# Mutating a minibinder against a BolA family regulator

The binder covered a patch of helix and neighbouring strand on its target, a BolA family transcriptional regulator from Coxiellaceae. One strand of the 88-residue minibinder paired with the target's strand, while its first helix rested against the helical side.

Target sequence: MLSFQKNRVMQIRKRLTEVFHPEKLIVLDESSHHINHVNEKKGHFSISITAEVFKNKDLVDCHRMVYDALHDLIKTDIHALSIRVKAS

Starting binder: QNLGSSVRVSFYDENGNLLRGFELEPEGMLSIEPDAGIPEMFDWLSEIQKKFPNISLTDAFLEHPEAVKKVAEELKIPYARLVIEKLN

The predicted pose of the binder on its target:
């Protein structure tokens, strides 16, 4: 929430809100909390999302739904996602 | 509470280059390094979940690594070496 460099968090939040209408949504940029590789692979985000749309879906399907919603954002600036999904 | 462990799964090509990887956590958190075969990975995980419906995905990978690898081969997921590591 600090700089324009962190607007990726806002983009993720906006997309997940539009697609899932979640009751709870936490998106964190955890890139600074992970080992910085010598190479260019950065951009680790964690997501905790609770929504009704996840009712009666198994864990893998729920994760698939979240990844599908973020697919284009993943291609550009996200190197890893950690996702926790709950049904309302 | 140490009922389960995280598992890191890594696919390598014939030259030892990492093709893709992800981590499974016992509480349903899934961390995936993006790109390259994401739909295939979810199909793979779904088939494993169906094959071992009474245990977590993490336990399926740790307790039945050969069955898990066989499912990947049946789905024609490309790799030369698949490594499954228990993390603690």
């Amino acid at each position: 929430m600090l700089s324009f460099q962190k607007n990726r968090v806002m983009q993720i939040r906006k997309r997940l809100t539009e697609v899932f209408h979640p009751e709870k949504l936490i998106v964190l940029d955890e890139s600074s909390h992970h080992i910085n590789h010598v190479n260019e692979k950065k951009g680790h985000f964690s997501i905790s999302i609770t929504a009704e749309v996840f009712k009666n879906k198994d864990l893998v399907d729920c994760h698939r739904m979240v990844y599908d919603a973020l697919h284009d954002l993943i291609k550009t600036d996200i190197h890893a996602l950690s996702i926790r999904v709950k049904a309302s | 509470q140490n009922l389960g462990s995280s598992v890191r799964v890594s696919f390598y090509d014939e030259n030892g280059n990492l093709l893709r990887g992800f981590e499974l956590e016992p509480e349903g958190m899934l961390s995936i390094e993006p790109d390259a075969g994401i739909p295939e990975m979810f199909d793979w995980l779904s088939e494993i979940q169906k094959k071992f419906p009474n245990i977590s995905l993490t336990d399926a990978f740790l307790e039945h690594p050969e069955a898990v690898k066989k499912v990947a081969e049946e789905l024609k997921i490309p790799y030369a070496r698949l490594v499954i590591e228990k993390l603690n």

The patch included target Val60, His63, Arg64 and Tyr67 in a helix, and Ala80 through Arg84 in the strand. All structures, and all judgments of whether binding rose, fell or held, were computed rather than measured. Each binder mutant was compared with the parent sequence, the best design up to that point.

## Valines at 42 and 45

Valine in place of both Phe42 and Leu45 gave a large predicted loss. In the binder's helix, Phe42 had lain against target Val60, His63, Arg64 and Tyr67, and Leu45 against Val60. The mutant could not be placed confidently on the target. Two smaller side chains probably left this hydrophobic contact underfilled.

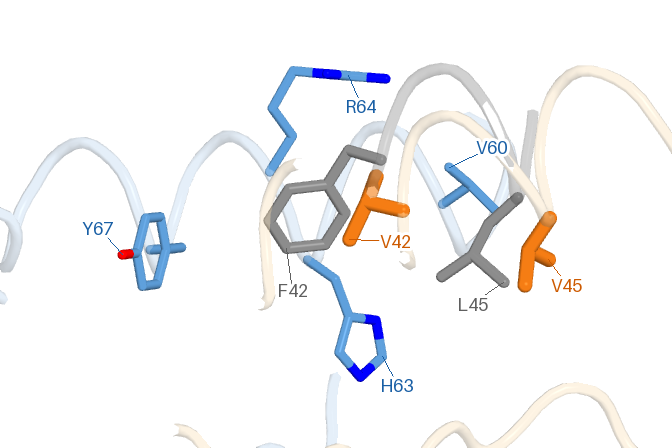
Valines in place of Phe42 and Leu45 near target Val60, His63, Arg64 and Tyr67, with old side chains gray, new ones orange and target residues blue. In every panel, a dashed line is a polar contact in that particular model; a bond that most other predictions lack is treated as absent in the text.

## Leucine at 32

With leucine in place of Ile32, predicted binding was essentially unchanged. This strand position kept its backbone hydrogen bond to target Leu81 but lost its packing and hydrogen bond with Tyr67, which therefore seemed dispensable here. The parent sequence stayed.

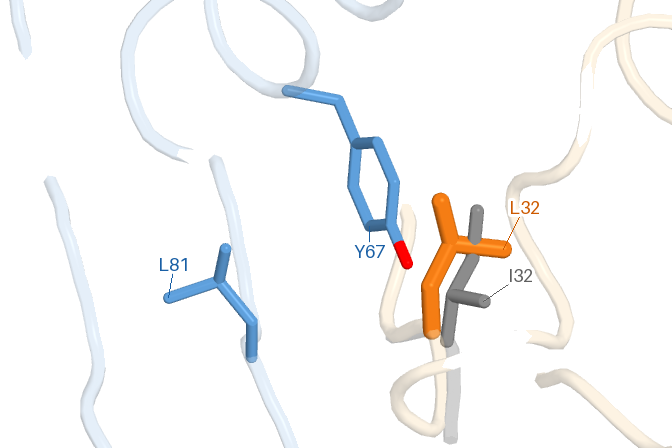
Leucine in place of Ile32, with target Tyr67 and Leu81.

## Leucine at 32, proline at 49

Combining leucine in place of Ile32 with proline in place of Gln49 was expected to hurt. Gln49 had hydrogen-bonded to target Asp58 and packed against Asp58 and Val60; proline made no lasting contact. Leu32 now only grazed target Ala80. Since leucine alone had been neutral, the likelier cause was proline, which tends to disrupt helices.

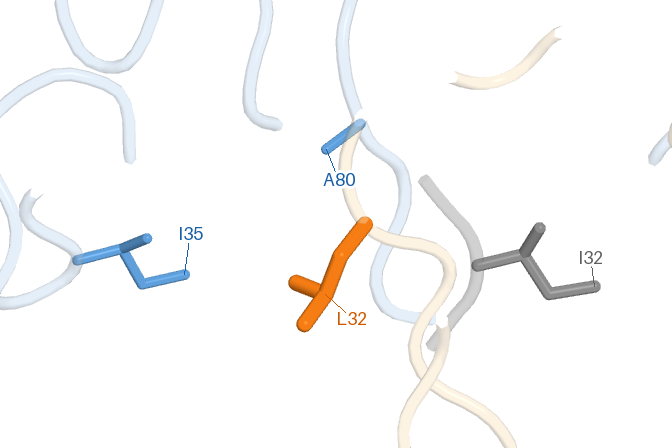
Leucine in place of Ile32 near target Ile35 and Ala80, with the old binder laid onto the new pose.

## Glutamate at 42

Glutamate in place of Phe42 made the mutant far less likely to bind, by the model. No reliable pose emerged. Despite the nearby positive charge of target Arg64, a carboxylate was apparently a poor substitute for a ring lying across four target residues.

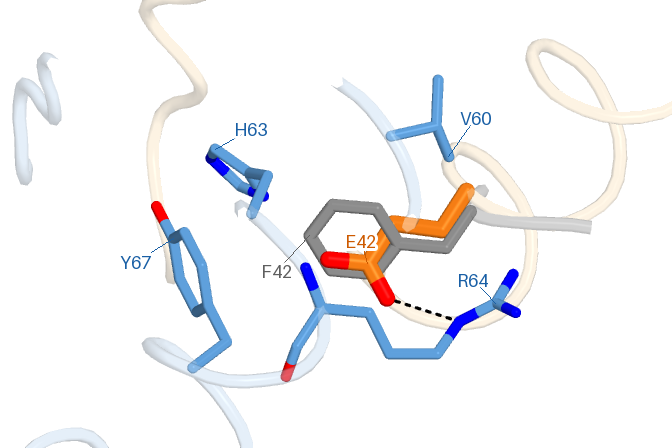
Glutamate in place of Phe42, with target Val60, His63, Arg64 and Tyr67.

## Isoleucine at 30, serine at 43

The predicted effect of isoleucine in place of Leu30 and serine in place of Asp43 was negative. Leu30's packing on target His63 and backbone pairing with Ile83 passed to binder Met29, while Ile30 met target Ser82, suggesting that the strand had slipped. Serine also gave up Asp43's salt bridge to target Arg64. Either mutation could have been responsible.

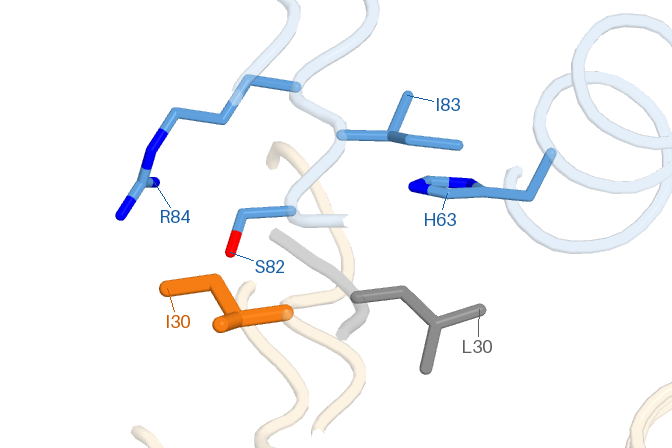
Isoleucine in place of Leu30, with target His63, Ser82, Ile83 and Arg84.

## Aspartate at 33, isoleucine at 43

Aspartate in place of Glu33, together with isoleucine in place of Asp43, reduced predicted binding. Loop position 33 only brushed the target before and after. Ile43 made no stable contact, and target Arg64 lost its salt bridge along with hydrogen bonds from binder Phe42 and Ser46. Both mutants lacking Asp43 had now declined, hinting that its charge mattered, although neither isolated it.

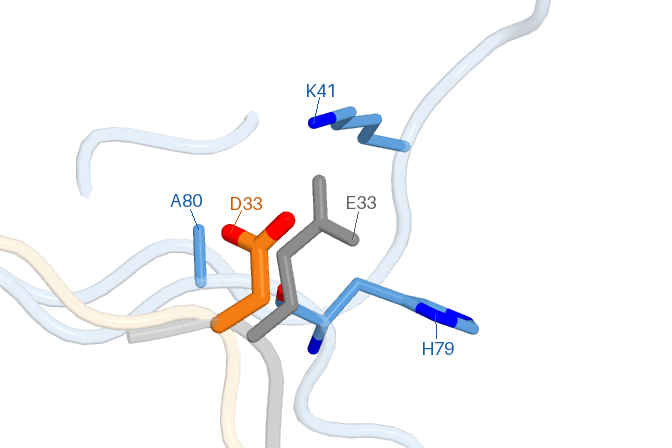
Aspartate in place of Glu33, with target Lys41, His79 and Ala80.

## Methionine at 32, proline at 33

Methionine in place of Ile32 and proline in place of Glu33 brought a predicted gain. Met32 packed against target Ala80, giving up isoleucine's contacts with Tyr67 and Leu81, while Pro33 skimmed His79. The strand rearranged, with binder Met29 now meeting target His63 and Ile83. Flexible methionine may have fitted better, or proline may have stiffened the loop. Both were carried into the parent sequence.

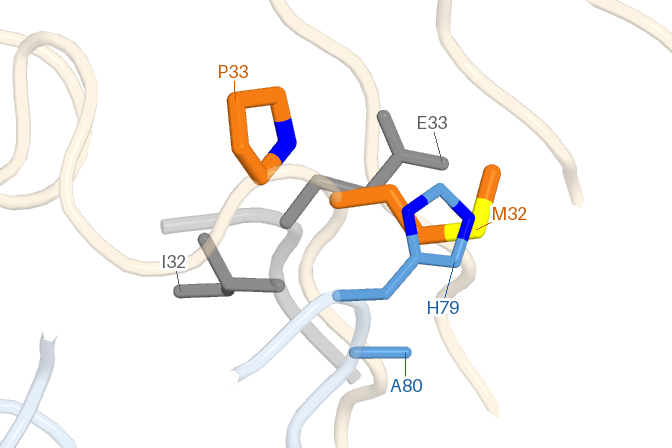
Methionine in place of Ile32 and proline in place of Glu33 near target His79 and Ala80, with the old binder laid onto the new pose.

## Aspartate at 27, lysine at 29

Predicted binding improved with aspartate in place of Glu27 and lysine in place of Met29. In the parent's pose, Glu27 had only grazed target Arg84; Asp27, in the same loop, formed a salt bridge with it. Lys29 lay against target Ser82 and Arg84, despite sharing the arginine's charge. Binder Gly28 and Leu30 recovered their contacts with target His63, and Leu30 paired with Ile83 again. The bridge and restored pairing plausibly outweighed any repulsion, and both mutations were kept.

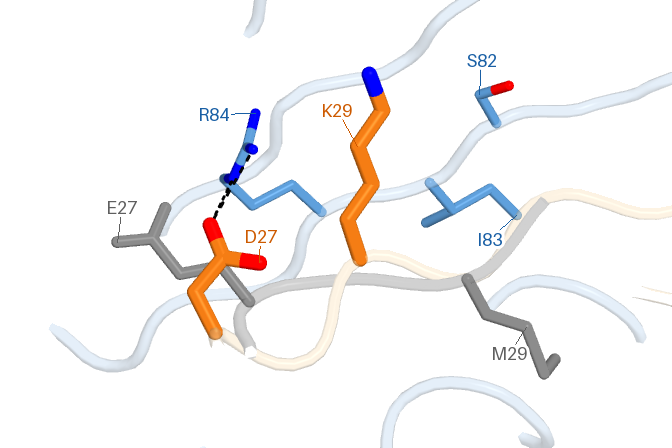
Lysine in place of Met29 and aspartate in place of Glu27 near target Ser82, Ile83 and Arg84, with the old binder laid onto the new pose.

## Aspartate at 54

Aspartate in place of Asn54 had a neutral predicted effect and was not adopted. Neither residue engaged the target from this loop, so the added charge presumably had little to act on.

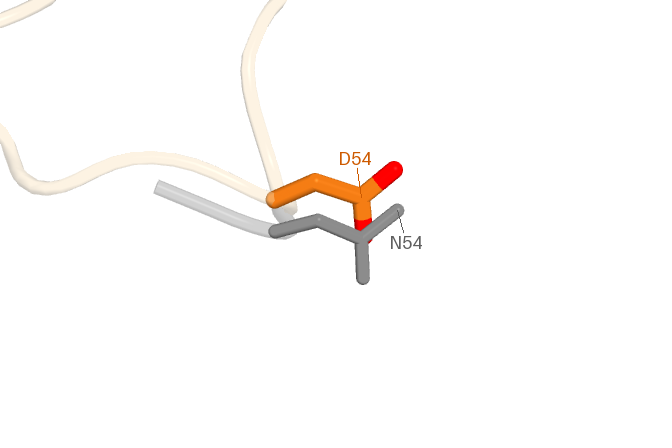
Aspartate in place of Asn54, with no target residue close enough to draw.

## Aspartate at 25

Aspartate in place of Glu25 produced a predicted loss. From the binder's second strand, Glu25 had formed another salt bridge with target Arg84. Aspartate, one methylene shorter, scarcely reached the arginine, so length appeared to matter as well as charge.

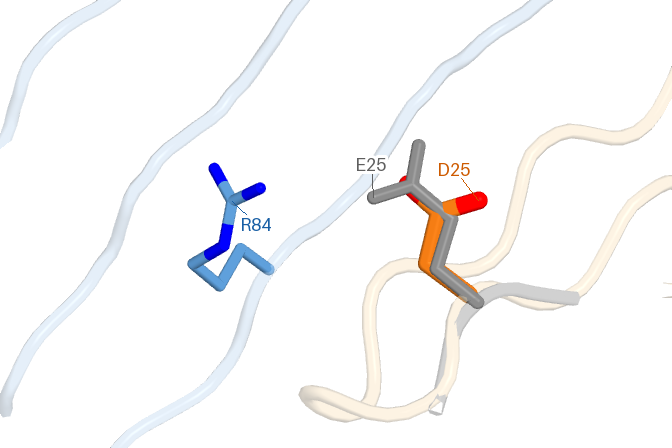
Aspartate in place of Glu25, with target Arg84.

## Threonine at 38

With threonine in place of Ile38, the mutant was more likely to bind, by the model, and became the parent sequence. Ile38, in a loop, had packed against target Tyr67 at the start but no longer held any contact, and threonine made none either. Binder Pro34 lost its packing on target His79. The contacts did not explain the gain.

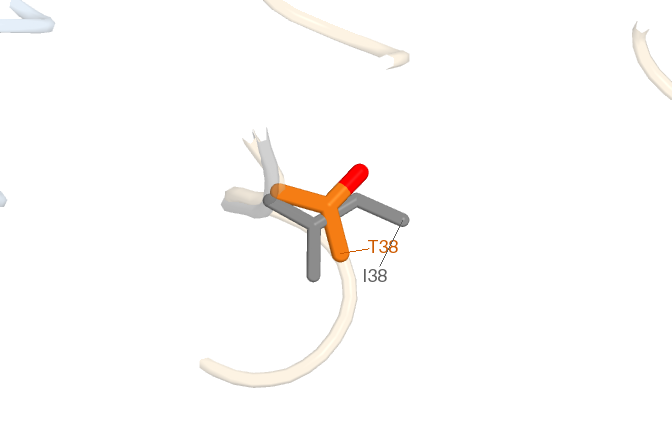
Threonine in place of Ile38, with no target residue close enough to draw.

## Tyrosine at 42

Tyrosine in place of Phe42 was expected to hurt badly. The ring still met target His63, Arg64 and Tyr67 but left Val60. Binder Met32, which by now rested on target Tyr67, lost that contact, and binder Ser46 lost its hydrogen bond to Arg64. New contacts from binder Lys29 and Pro34 did not compensate. The site seemed too snug or too nonpolar for an added hydroxyl.

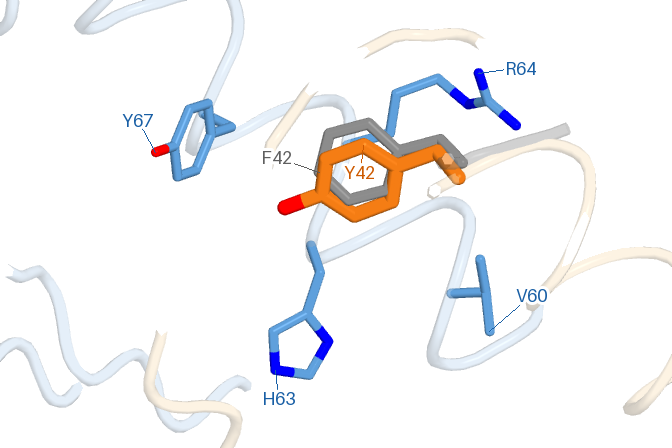
Tyrosine in place of Phe42, with target Val60, His63, Arg64 and Tyr67.

## Glutamate at 49

Glutamate in place of Gln49 left predicted binding about the same. It kept glutamine's hydrogen bonds to the backbone of target Leu59 and Val60 and added packing on Leu59, but traded the hydrogen bond with Asp58 for a nearby like charge. These effects may have cancelled, and Gln49 was retained.

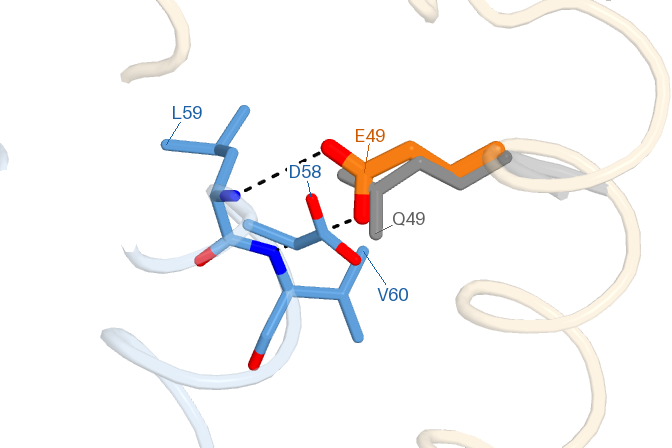
Glutamate in place of Gln49, with target Asp58, Leu59 and Val60.

## Aspartate at 25, alongside Thr38

In the parent sequence carrying Thr38, aspartate in place of Glu25 sharply reduced predicted binding. The salt bridge to target Arg84 again faded to a glancing contact, and binder Gly28 also lost its backbone hydrogen bond to target His63. This supported the inference that position 25 needed glutamate's reach.

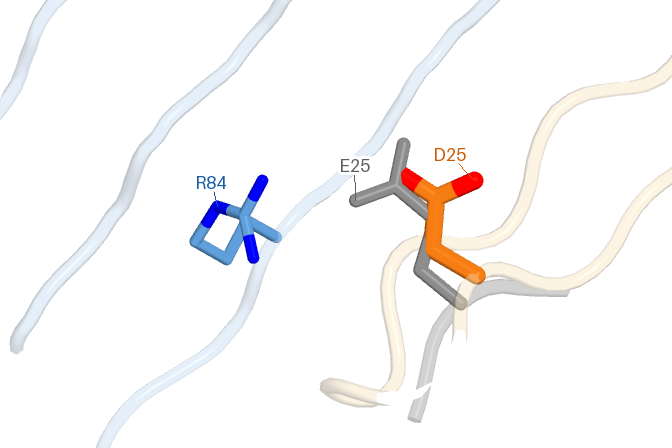
Aspartate in place of Glu25, with target Arg84.

## Tyrosine at 28

The predicted effect of tyrosine in place of Gly28 was strongly negative. This strand position kept its backbone hydrogen bond to target His63 and gained packing on Leu59, so lost contacts were not the explanation. Glycine may have allowed a backbone shape or close approach that a bulky residue could not.

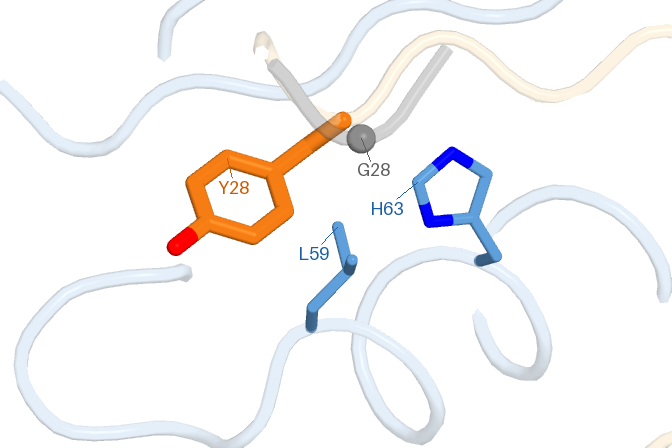
Tyrosine in place of Gly28, with target Leu59 and His63.

## Isoleucine at 28, glutamate at 33

Isoleucine in place of Gly28 and glutamate in place of Pro33 caused a large predicted loss. Ile28 leaned on target Arg84 and gave up the hydrogen bond to His63, while position 33 remained peripheral. Binder Gln49 also lost its bonds to the backbone of target Leu59 and Val60. The result fitted a need for glycine at 28, though removing the proline may have contributed.

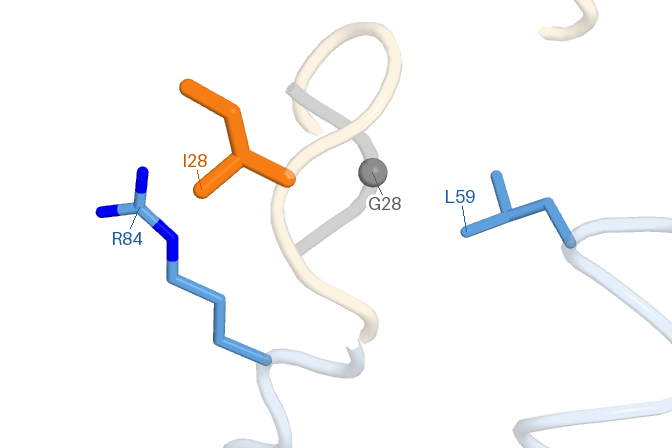
Isoleucine in place of Gly28, with target Leu59 and Arg84.

## The resulting design

The best design carried Asp27, Lys29, Met32, Pro33 and Thr38. Its interface was modelled with confidence, and its predicted binding was far better than the starting binder's.

Final binder: QNLGSSVRVSFYDENGNLLRGFELEPDGKLSMPPDAGTPEMFDWLSEIQKKFPNISLTDAFLEHPEAVKKVAEELKIPYARLVIEKLN

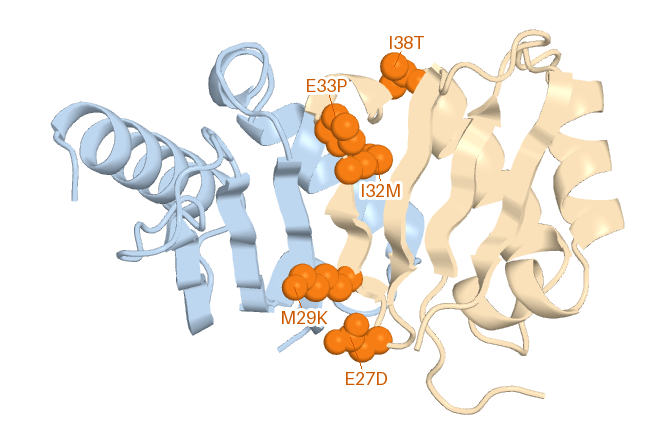
The final complex, with the target pale blue, the binder pale orange and side chains that differ from the start as orange spheres.

## What the target wanted

The predictions favored phenylalanine at binder position 42, lying across target Val60, His63, Arg64 and Tyr67, with Leu45 beside it on Val60. Around this core they favored polar partners: Asp43 and Ser46 for target Arg64, and glutamine or glutamate at 49 for the backbone of target Leu59 and Val60.

Along the strand, the favored arrangement paired the backbones of binder Leu30 and Met32 with target Ile83 and Leu81, and their side chains with His63 and Tyr67. Binder Ser31 bonded to target Ser82, and binder Pro34 covered target Ile74 and Ile78. Target Arg84 was met by two acids, the longer Glu25 and the shorter Asp27.

The predictions argued against a charge or hydroxyl at 42, shrinking 42 and 45 together, shortening Glu25 and adding bulk at Gly28. Less firmly, because these came with other mutations, they also discouraged removing the charge at 43 or putting proline at 49.